# Interface mutations in a minibinder designed against a Streptomyces recombinase-domain protein

The target was a resolvase/invertase-type recombinase catalytic domain-containing protein from Streptomyces, or possibly one domain of it.

Target sequence: MQEGLMRLQPVPADELDESWLRWRPVEPRFRPTPGGRLTALRRSVFENALAAIKPGRPIKVTTYVFADLGVDTDGTHALLAEHARERGWSVDRERFTDEPTGGSASTRPQFNLAVRRAGSGFVDGVLALGRDSMPSTDEAYEAYLHWLHRHYAFIAFLQPTTGRTQWRQNAGNVTSDHGGRRS

Starting binder sequence: DDDDDEDEEDDRFLHRMELIGTADAAVLAEFERASSRLAAREAVLVRAGGGASEAAERAFDVALVEFPLAVIDVRPLELRRRVLERRARRQ

Here is the predicted structure of the unmutated complex.
């Protein structure tokens, strides 16, 4: 039903480079999947936010956990915080947790608070495990990414897809790269 | 519990508002548009009585995300004035 948004409409040329067609063995091989497009968008949002941080100011994040039954919420927040600190980022004392309610993207009140805190400048971004922590529909997730982009704030994932890290150490030693794409 | 919490937060907030630079009228206009979209998408689902297409349900989900985001854009307008007033009084 949302077929247009997943493999969606042809990816706009301004979002692509020509290499995105490479997975089509017959003819075009550079048509990115919807997941690849959203990963590229998140990375662009991340780079935009990092560029806006004053030189010398440490990156500050809040942590977000989407906790299925049986998830060690405290442990997952601690894991996220430890990884952020290992990169030289400061970790905010506020942290945010949602549990599944059977709803789609609209049932995430704590994620909304985390996003608001980042978009208002109290932190620079929201740190989560990966795409599966995000709103389940690509449309909702994309809406958050565009909003964060306008507010110079980011979402970052602990587990990048390609093994390259997108974590920035102490205001600018991290090169731009692909973020995590997994969901 | 840190003695720089309020000042640091105010500084981060004011810097972020400067970078965003969106005019108050544009923020309020987007709030009105987001509110109208949410109401319209909800009405589609109500008229369908449980038989709405997946496209209609996804459009409602997007609107349901966009509206709270528009609401939180309005809140910084008020907060900015309060922060600036607080700093002016300390002068």
């Amino acid at each position: 039903m949302q077929e247009g948004l997943m493999r969606l409409q042809p990816v706009p040329a301004d979002e692509l480079d020509e290499s995105w067609l490479r997975w089509r063995p017959v003819e075009p091989r550079f048509r990115p999947t919807p997941g690849g497009r959203l990963t590229a968008l998140r990375r662009s949002v991340f780079e935009n936010a990092l560029a806006a941080i004053k030189p010398g100011r440490p990156i500050k994040v809040t942590t977000y956990v989407f906790a299925d039954l049986g998830v060690d919420t405290d442990g997952t927040h601690a894991l996220l915080a430890e990884h952020a600190r290992e990169r030289g980022w400061s970790v905010d004392r506020e942290r945010f947790t949602d549990e599944p309610t059977g709803g789609s993207a609209s049932t995430r009140p704590q994620f909304n608070l985390a996003v608001r805190r980042a978009g208002s400048g109290f932190v620079d971004g929201v740190l989560a495990l990966g795409r599966d922590s995000m709103p389940s529909t690509d449309e909702a997730y994309e809406a958050y990414l565009h909003w964060l982009h306008r507010h110079y704030a980011f979402i970052a994932f602990l587990q990048p897809t390609t093994g390259r890290t997108q974590w920035r150490q102490n205001a600018g030693n991290v090169t731009s790269d692909h973020g995590g794409r997994r969901s | 519990d840190d003695d720089d919490d309020e000042d640091e937060e105010d500084d981060r907030f004011l810097h972020r508002m400067e970078l965003i630079g969106t005019a108050d009228a544009a923020v309020l206009a987007e709030f009105e548009r987001a509110s109208s979209r949410l109401a319209a998408r909800e009405a589609v689902l109500v008229r369908a009585g449980g038989g709405a297409s997946e496209a209609a349900e996804r459009a409602f989900d997007v609107a349901l995300v966009e509206f709270p985001l528009a609401v939180i854009d309005v809140r910084p307008l008020e907060l900015r004035r309060r922060v600036l007033e607080r700093r002016a009084r300390r002068q």

All structures and mutational effects came from computation, not from laboratory measurement.

## 1. D73E

Asp73, in helix 3 of the binder, lay against the target's Trp147 and hydrogen-bonded to it and to His151. D73E gave a poorer predicted binder, so the starting design remained the baseline. The binder moved, with glutamate keeping the His151 bond and forming a salt bridge to target Arg150. The longer side chain may have been harder to accommodate, despite the new charge pair.

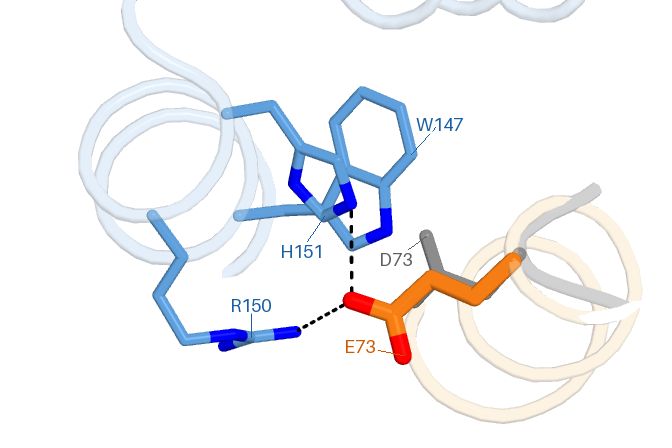
D73E beside Trp147, Arg150 and His151, with the old side chain gray, the new one orange and target residues blue. Dashes in these pictures mark polar contacts in a single prediction; the text goes by what most predictions agree on, which may be fewer bonds.

## 2. D2Y

Binder Asp2, near the amino terminus, had no lasting contact with the target. D2Y left the prediction essentially unchanged and was not kept. Tyrosine found no stable partner either, which probably explained the indifference.

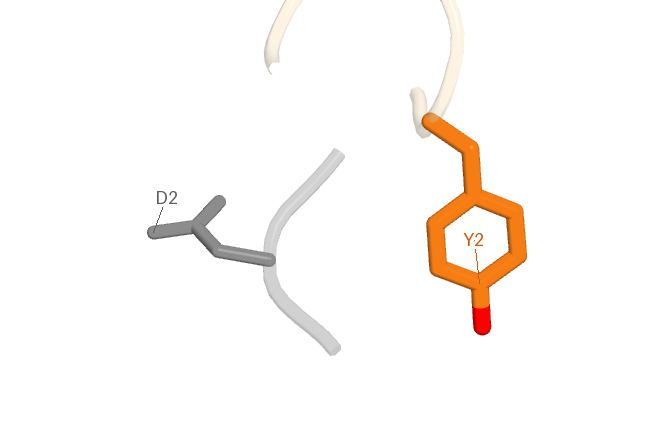
D2Y, with the old binder overlaid on the new pose and no target residue close enough to draw.

## 3. R16M

From helix 1, binder Arg16 formed a salt bridge with target Asp124, hydrogen-bonded to the backbone of Ala118, Val123 and His151, and rested against Ser120, Gly121 and Tyr152. R16M was predicted to bind far worse. The mutant could not be placed reliably, presumably because methionine lacks both the charge and the hydrogen-bond donors that sustained this network.

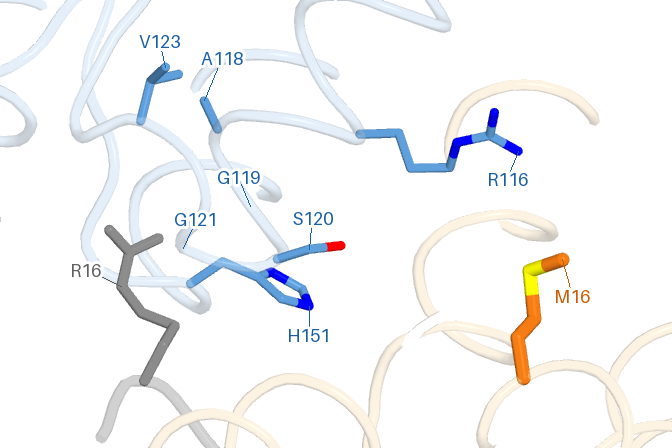
R16M superimposed on the earlier pose, with target residues including Ala118, Val123 and His151.

## 4. R58I

R58I replaced a helix 3 arginine that paired with the target's Glu139. The mutant came out far behind in the prediction. No dependable binding mode emerged, suggesting that the salt bridge, which isoleucine cannot form, helped to anchor this helix.

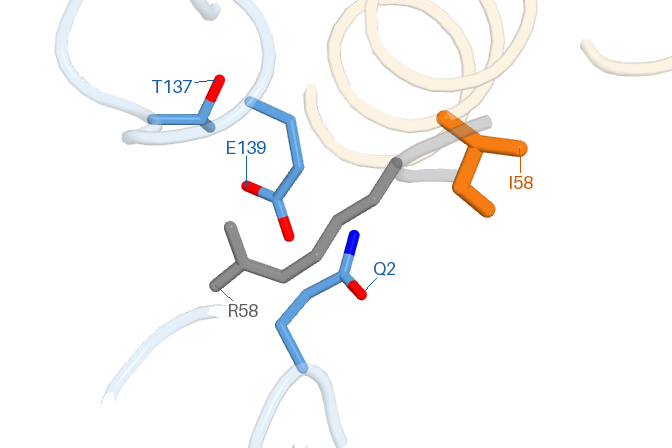
R58I superimposed on the earlier pose, near target Gln2, Thr137 and Glu139.

## 5. A59L and V62P

A59L and V62P both altered helix 3, where Ala59 had no regular target partner and Val62 leaned on target Glu139. The modelled interface deteriorated sharply, leaving the binder's position uncertain. Proline lacks the backbone amide hydrogen and may have disrupted the helix, although its effect could not be separated from that of the leucine.

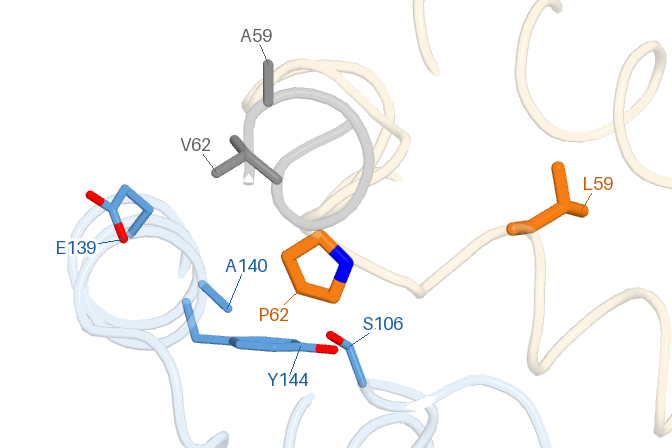
V62P and A59L with target Ser106, Glu139, Ala140 and Tyr144.

## 6. D73A

D73A removed the binder carboxylate that bonded to target Trp147 and His151. The mutant finished about level in the prediction, and the baseline stood. In a shifted pose, alanine only grazed those residues, while binder Ile72 gained contact with target Val115. The aspartate's hydrogen bonds thus appeared dispensable, or at least replaceable by packing nearby.

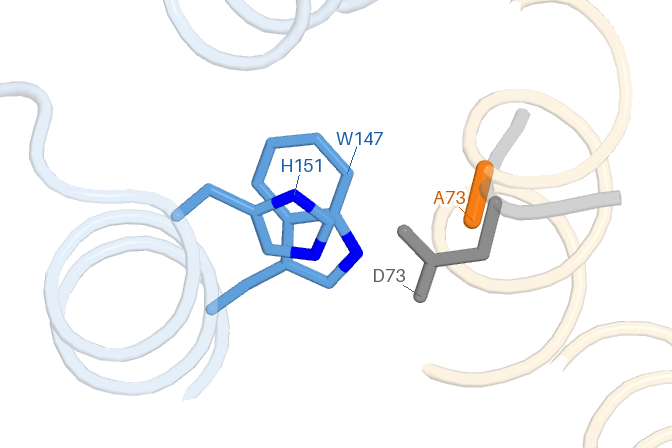
D73A with target Trp147 and His151.

## 7. A25S and I72F

A25S changed a helix 2 residue with no persistent target contact, and I72F a helix 3 residue lying against target Arg116 and Trp147. The result was a better predicted binder, which became the baseline.

Phe72 kept both partners and also reached target Asn112, whereas Ser25 remained unengaged. Binder Arg58 and Val65 gained packing against target Glu139 and Ala143, respectively. An aromatic ring offers a broad face to the flat groups of arginine and tryptophan, making I72F the likelier contributor, but neither mutation was tested alone.

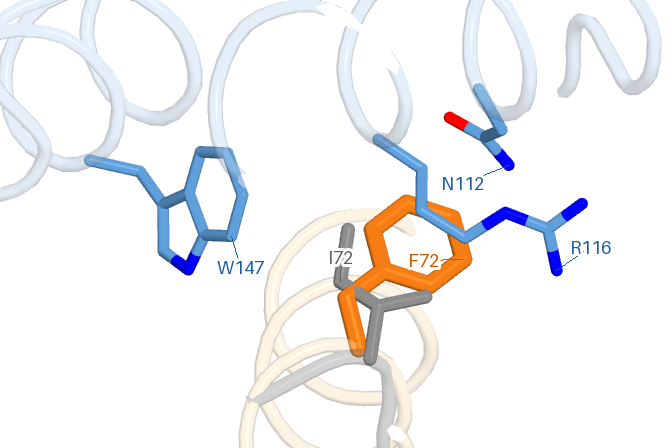
I72F with target Asn112, Arg116 and Trp147.

## 8. R12W and L19W

R12W and L19W introduced tryptophans into helix 1. Binder Arg12 had paired with target Asp124, bonded to the Pro58 backbone and lain against the like-charged Arg57 and Lys60; binder Leu19 had touched target Tyr152. Predicted binding was far worse than for the new baseline, with no trustworthy placement. The lost salt bridge, the added bulk or both could have been responsible.

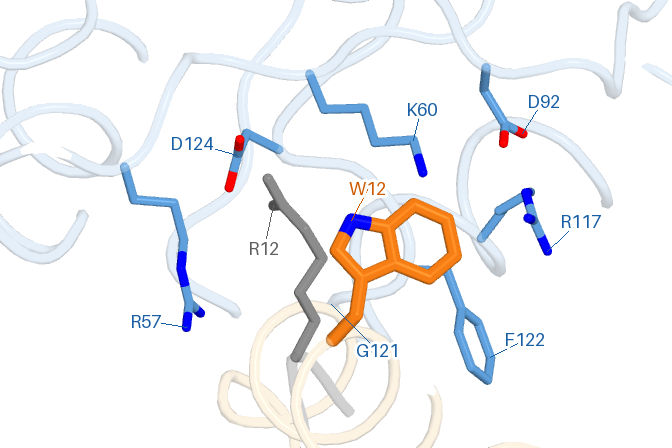
R12W superimposed on the earlier pose, with target residues including Arg57, Lys60 and Asp124.

## 9. I20A and L64V

I20A shortened a helix 1 residue resting on target His151 and Tyr152, and L64V a helix 3 residue that skimmed target Ser104 and Ser106. Together they were expected to hurt greatly.

Ala20 scarcely reached Tyr152, while Val64 settled against Ser106. Binder Arg12 and His15 gained contacts, but Phe13 lost target Phe122, and Arg16 and Met17 lost target Ser120. Removing hydrophobic bulk at position 20 may have changed how helix 1 sat, though L64V could also have contributed.

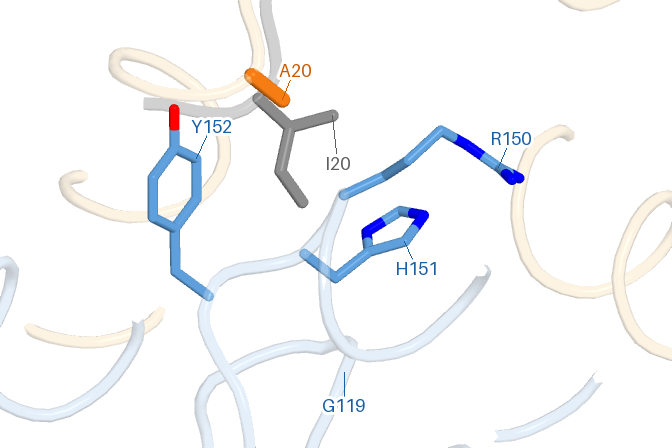
I20A with target Gly119, Arg150, His151 and Tyr152.

## 10. F13V

In helix 1, binder Phe13 covered target Ser120 and Phe122. With F13V the modelled interface deteriorated. Valine retained only Phe122, and binder Arg16 and Met17 also parted from Ser120. The small, branched side chain was probably unable to span the surface that the ring had occupied.

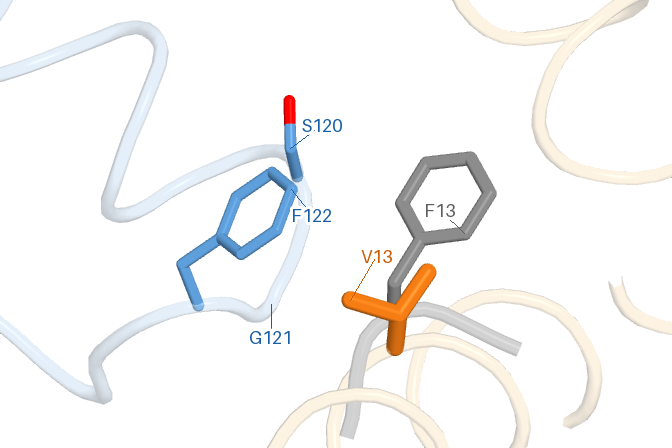
F13V with target Ser120, Gly121 and Phe122.

## 11. R12S and D73L

R12S removed the binder arginine linked to target Asp124 and Pro58, while D73L replaced the aspartate bonded to target Trp147 and His151. This was a much poorer predicted binder, and its orientation was unresolved. Because position 73 had tolerated alanine, the loss of Arg12 seemed the likelier cause, although leucine might have carried its own penalty.

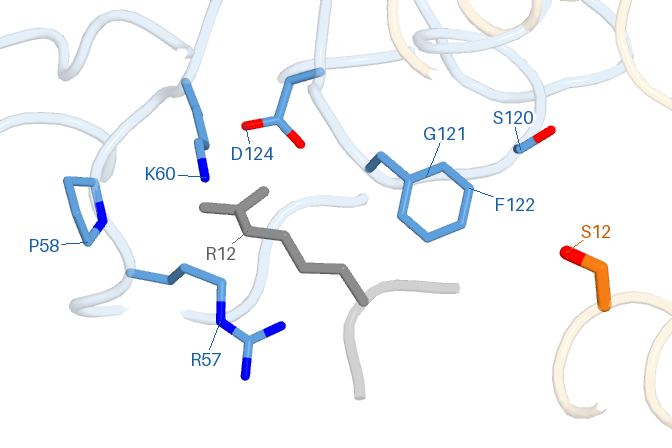
R12S superimposed on the earlier pose, with target residues including Pro58, Lys60 and Asp124.

## 12. V62N

V62N put a polar amide in place of the helix 3 valine that touched target Glu139. The mutant fell far behind in the prediction. The binder was repositioned, Asn62 only brushed Glu139, and binder Arg58 lost both its packing and its salt bridge there. New polar contacts from binder Glu9 and His15 did not compensate. Valine may therefore have supported the charge pair one helical turn away.

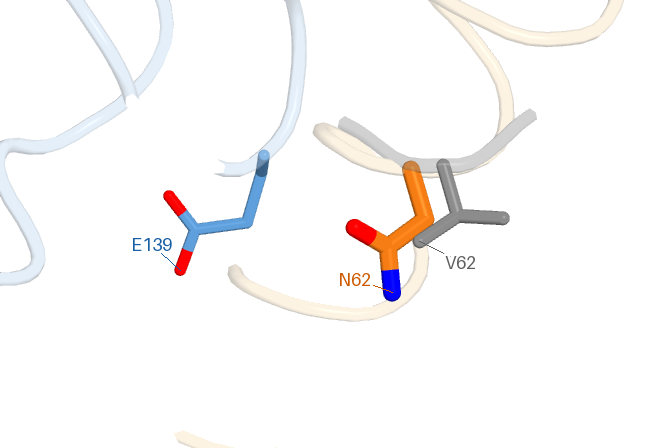
V62N and target Glu139, with the old binder overlaid on the new pose.

## 13. P76N

Binder Pro76, in helix 3, made no sustained contact with the target. P76N was predicted to bind far better and joined A25S and I72F in the baseline.

Asn76 hydrogen-bonded to target Ser120. The gain came despite the loss of backbone-mediated bonds from binder Arg16 to target Val123 and from binder Leu69 to target Trp147, and of Phe72's contact with target Asn112. The new bond probably helped, and removing proline may also have relaxed the helix.

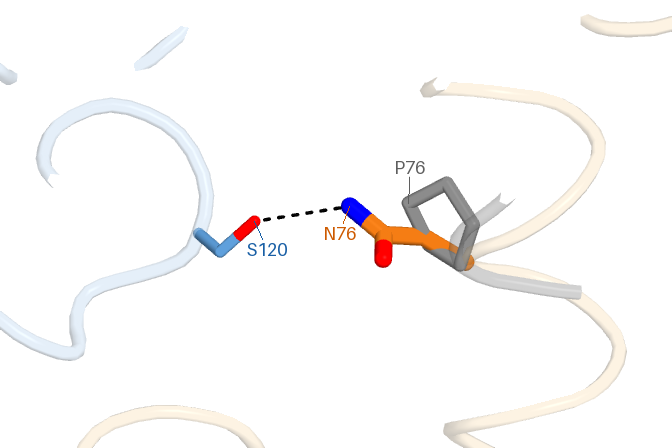
P76N with target Ser120.

## 14. R16Y and D73E

R16Y replaced the binder arginine tied to target Asp124 and the nearby backbone, and D73E lengthened the aspartate facing target Trp147 and His151. Against the new baseline, the modelled interface deteriorated severely.

Tyr16 hydrogen-bonded to target His151 and the Gly119 backbone but offered Asp124 no charge, and binder Glu9 lost its salt bridge to target Arg117. Glu73 preserved the aspartate's hydrogen bonds. These contacts pointed toward position 16, although D73E alone had also been unfavorable.

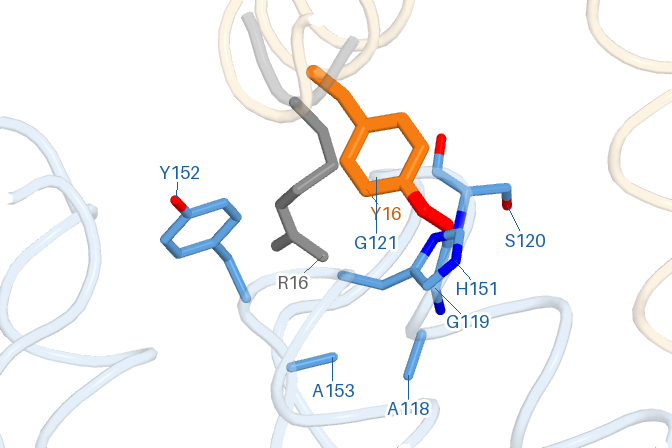
R16Y with target residues including Gly119, Ser120, Gly121 and His151.

## 15. D11I and F13Q

D11I and F13Q both lay in helix 1, where Asp11 had no consistent partner and Phe13 met target Ser120 and Phe122. The pair came out behind in the prediction. Ile11 stayed unengaged, Gln13 touched only Phe122, and binder Asn76 lost its bond to Ser120. The resemblance to F13V suggested that the ring was missed, without excluding an effect of D11I.

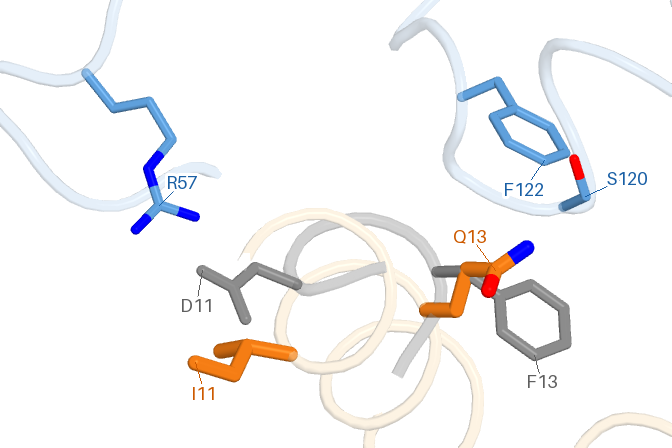
F13Q and D11I with target Arg57, Ser120 and Phe122.

## 16. R12H and L69D

R12H exchanged a binder arginine paired with target Asp124, and L69D a helix 3 leucine seated on target Tyr144 and Trp147. The combination was expected to hurt substantially, and it yielded no reliable arrangement of the complex. Either change could have accounted for this: histidine is shorter than arginine and mostly neutral, while a carboxylate is costly to bury against aromatic rings.

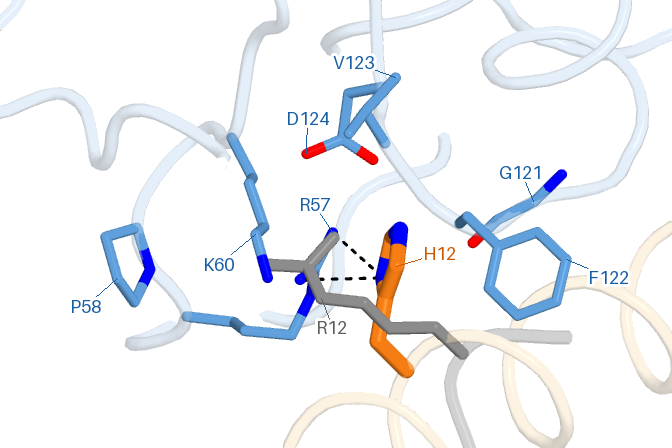
R12H with target residues including Pro58, Phe122 and Asp124.

## 17. R16L

R16L substituted leucine for the binder arginine that engaged target Asp124 and the backbone of Ala118, His151 and Tyr152. A far poorer predicted binder resulted. The binder was displaced, Leu16 held no lasting contact, and binder Glu9 separated from target Arg117 and Phe122. As with methionine, a hydrophobic side chain apparently could not stand in for the polar network.

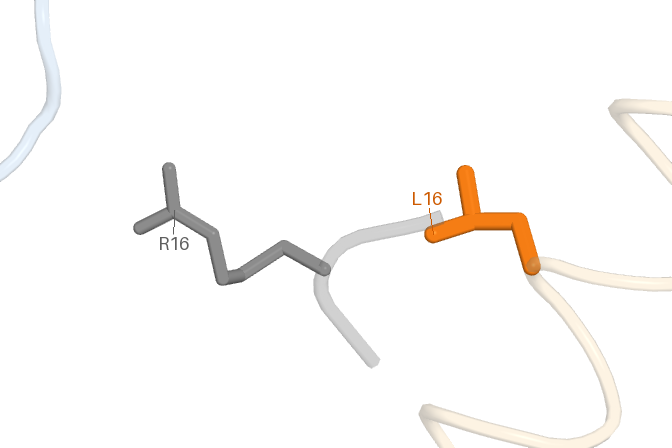
R16L, with the old binder overlaid on the new pose and no target residue near enough to show.

## The final design and what the predictions favored

The best design was mutant 13, which carried A25S, I72F and P76N. It had a confidently modelled interface and was predicted to bind far better than the starting design.

Final binder sequence: DDDDDEDEEDDRFLHRMELIGTADSAVLAEFERASSRLAAREAVLVRAGGGASEAAERAFDVALVEFPLAVFDVRNLELRRRVLERRARRQ

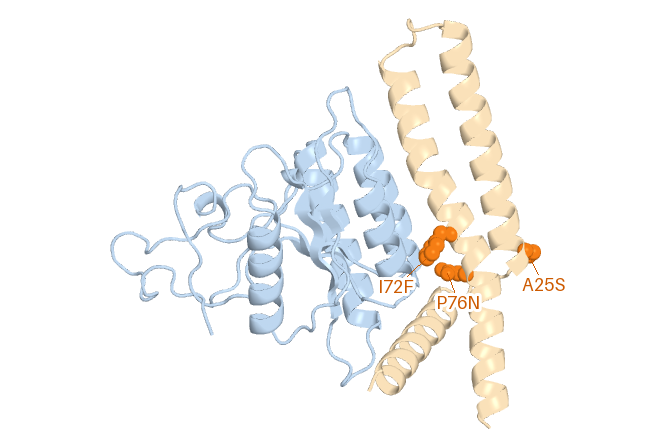
The final complex, with the target pale blue, the binder pale orange and side chains differing from the start as orange spheres.

On binder helix 1, the predictions favored arginines directed at target Asp124 and the surrounding backbone. The evidence was firmest for Arg16, as Arg12 was only changed alongside other residues. Position 13 did best with an aromatic ring across target Ser120 and Phe122. Less certainly, medium-sized hydrophobic residues suited positions 19 and 20, near target Tyr152 and His151.

On helix 3, they favored Arg58 and a compact nonpolar Val62 against target Glu139, and asparagine at position 76 within hydrogen-bonding reach of target Ser120. Paired mutations also suggested leucine at 69 and phenylalanine at 72 for the surface around target Trp147. Binder position 2 tolerated tyrosine, and position 73 accepted alanine more readily than glutamate.

The changes to avoid, by these predictions, were removing the anchoring arginines, shrinking the hydrophobic contacts or making them polar, and probably placing proline within helix 3. Extra hydrogen bonds or salt bridges did not make up for disturbing those anchors.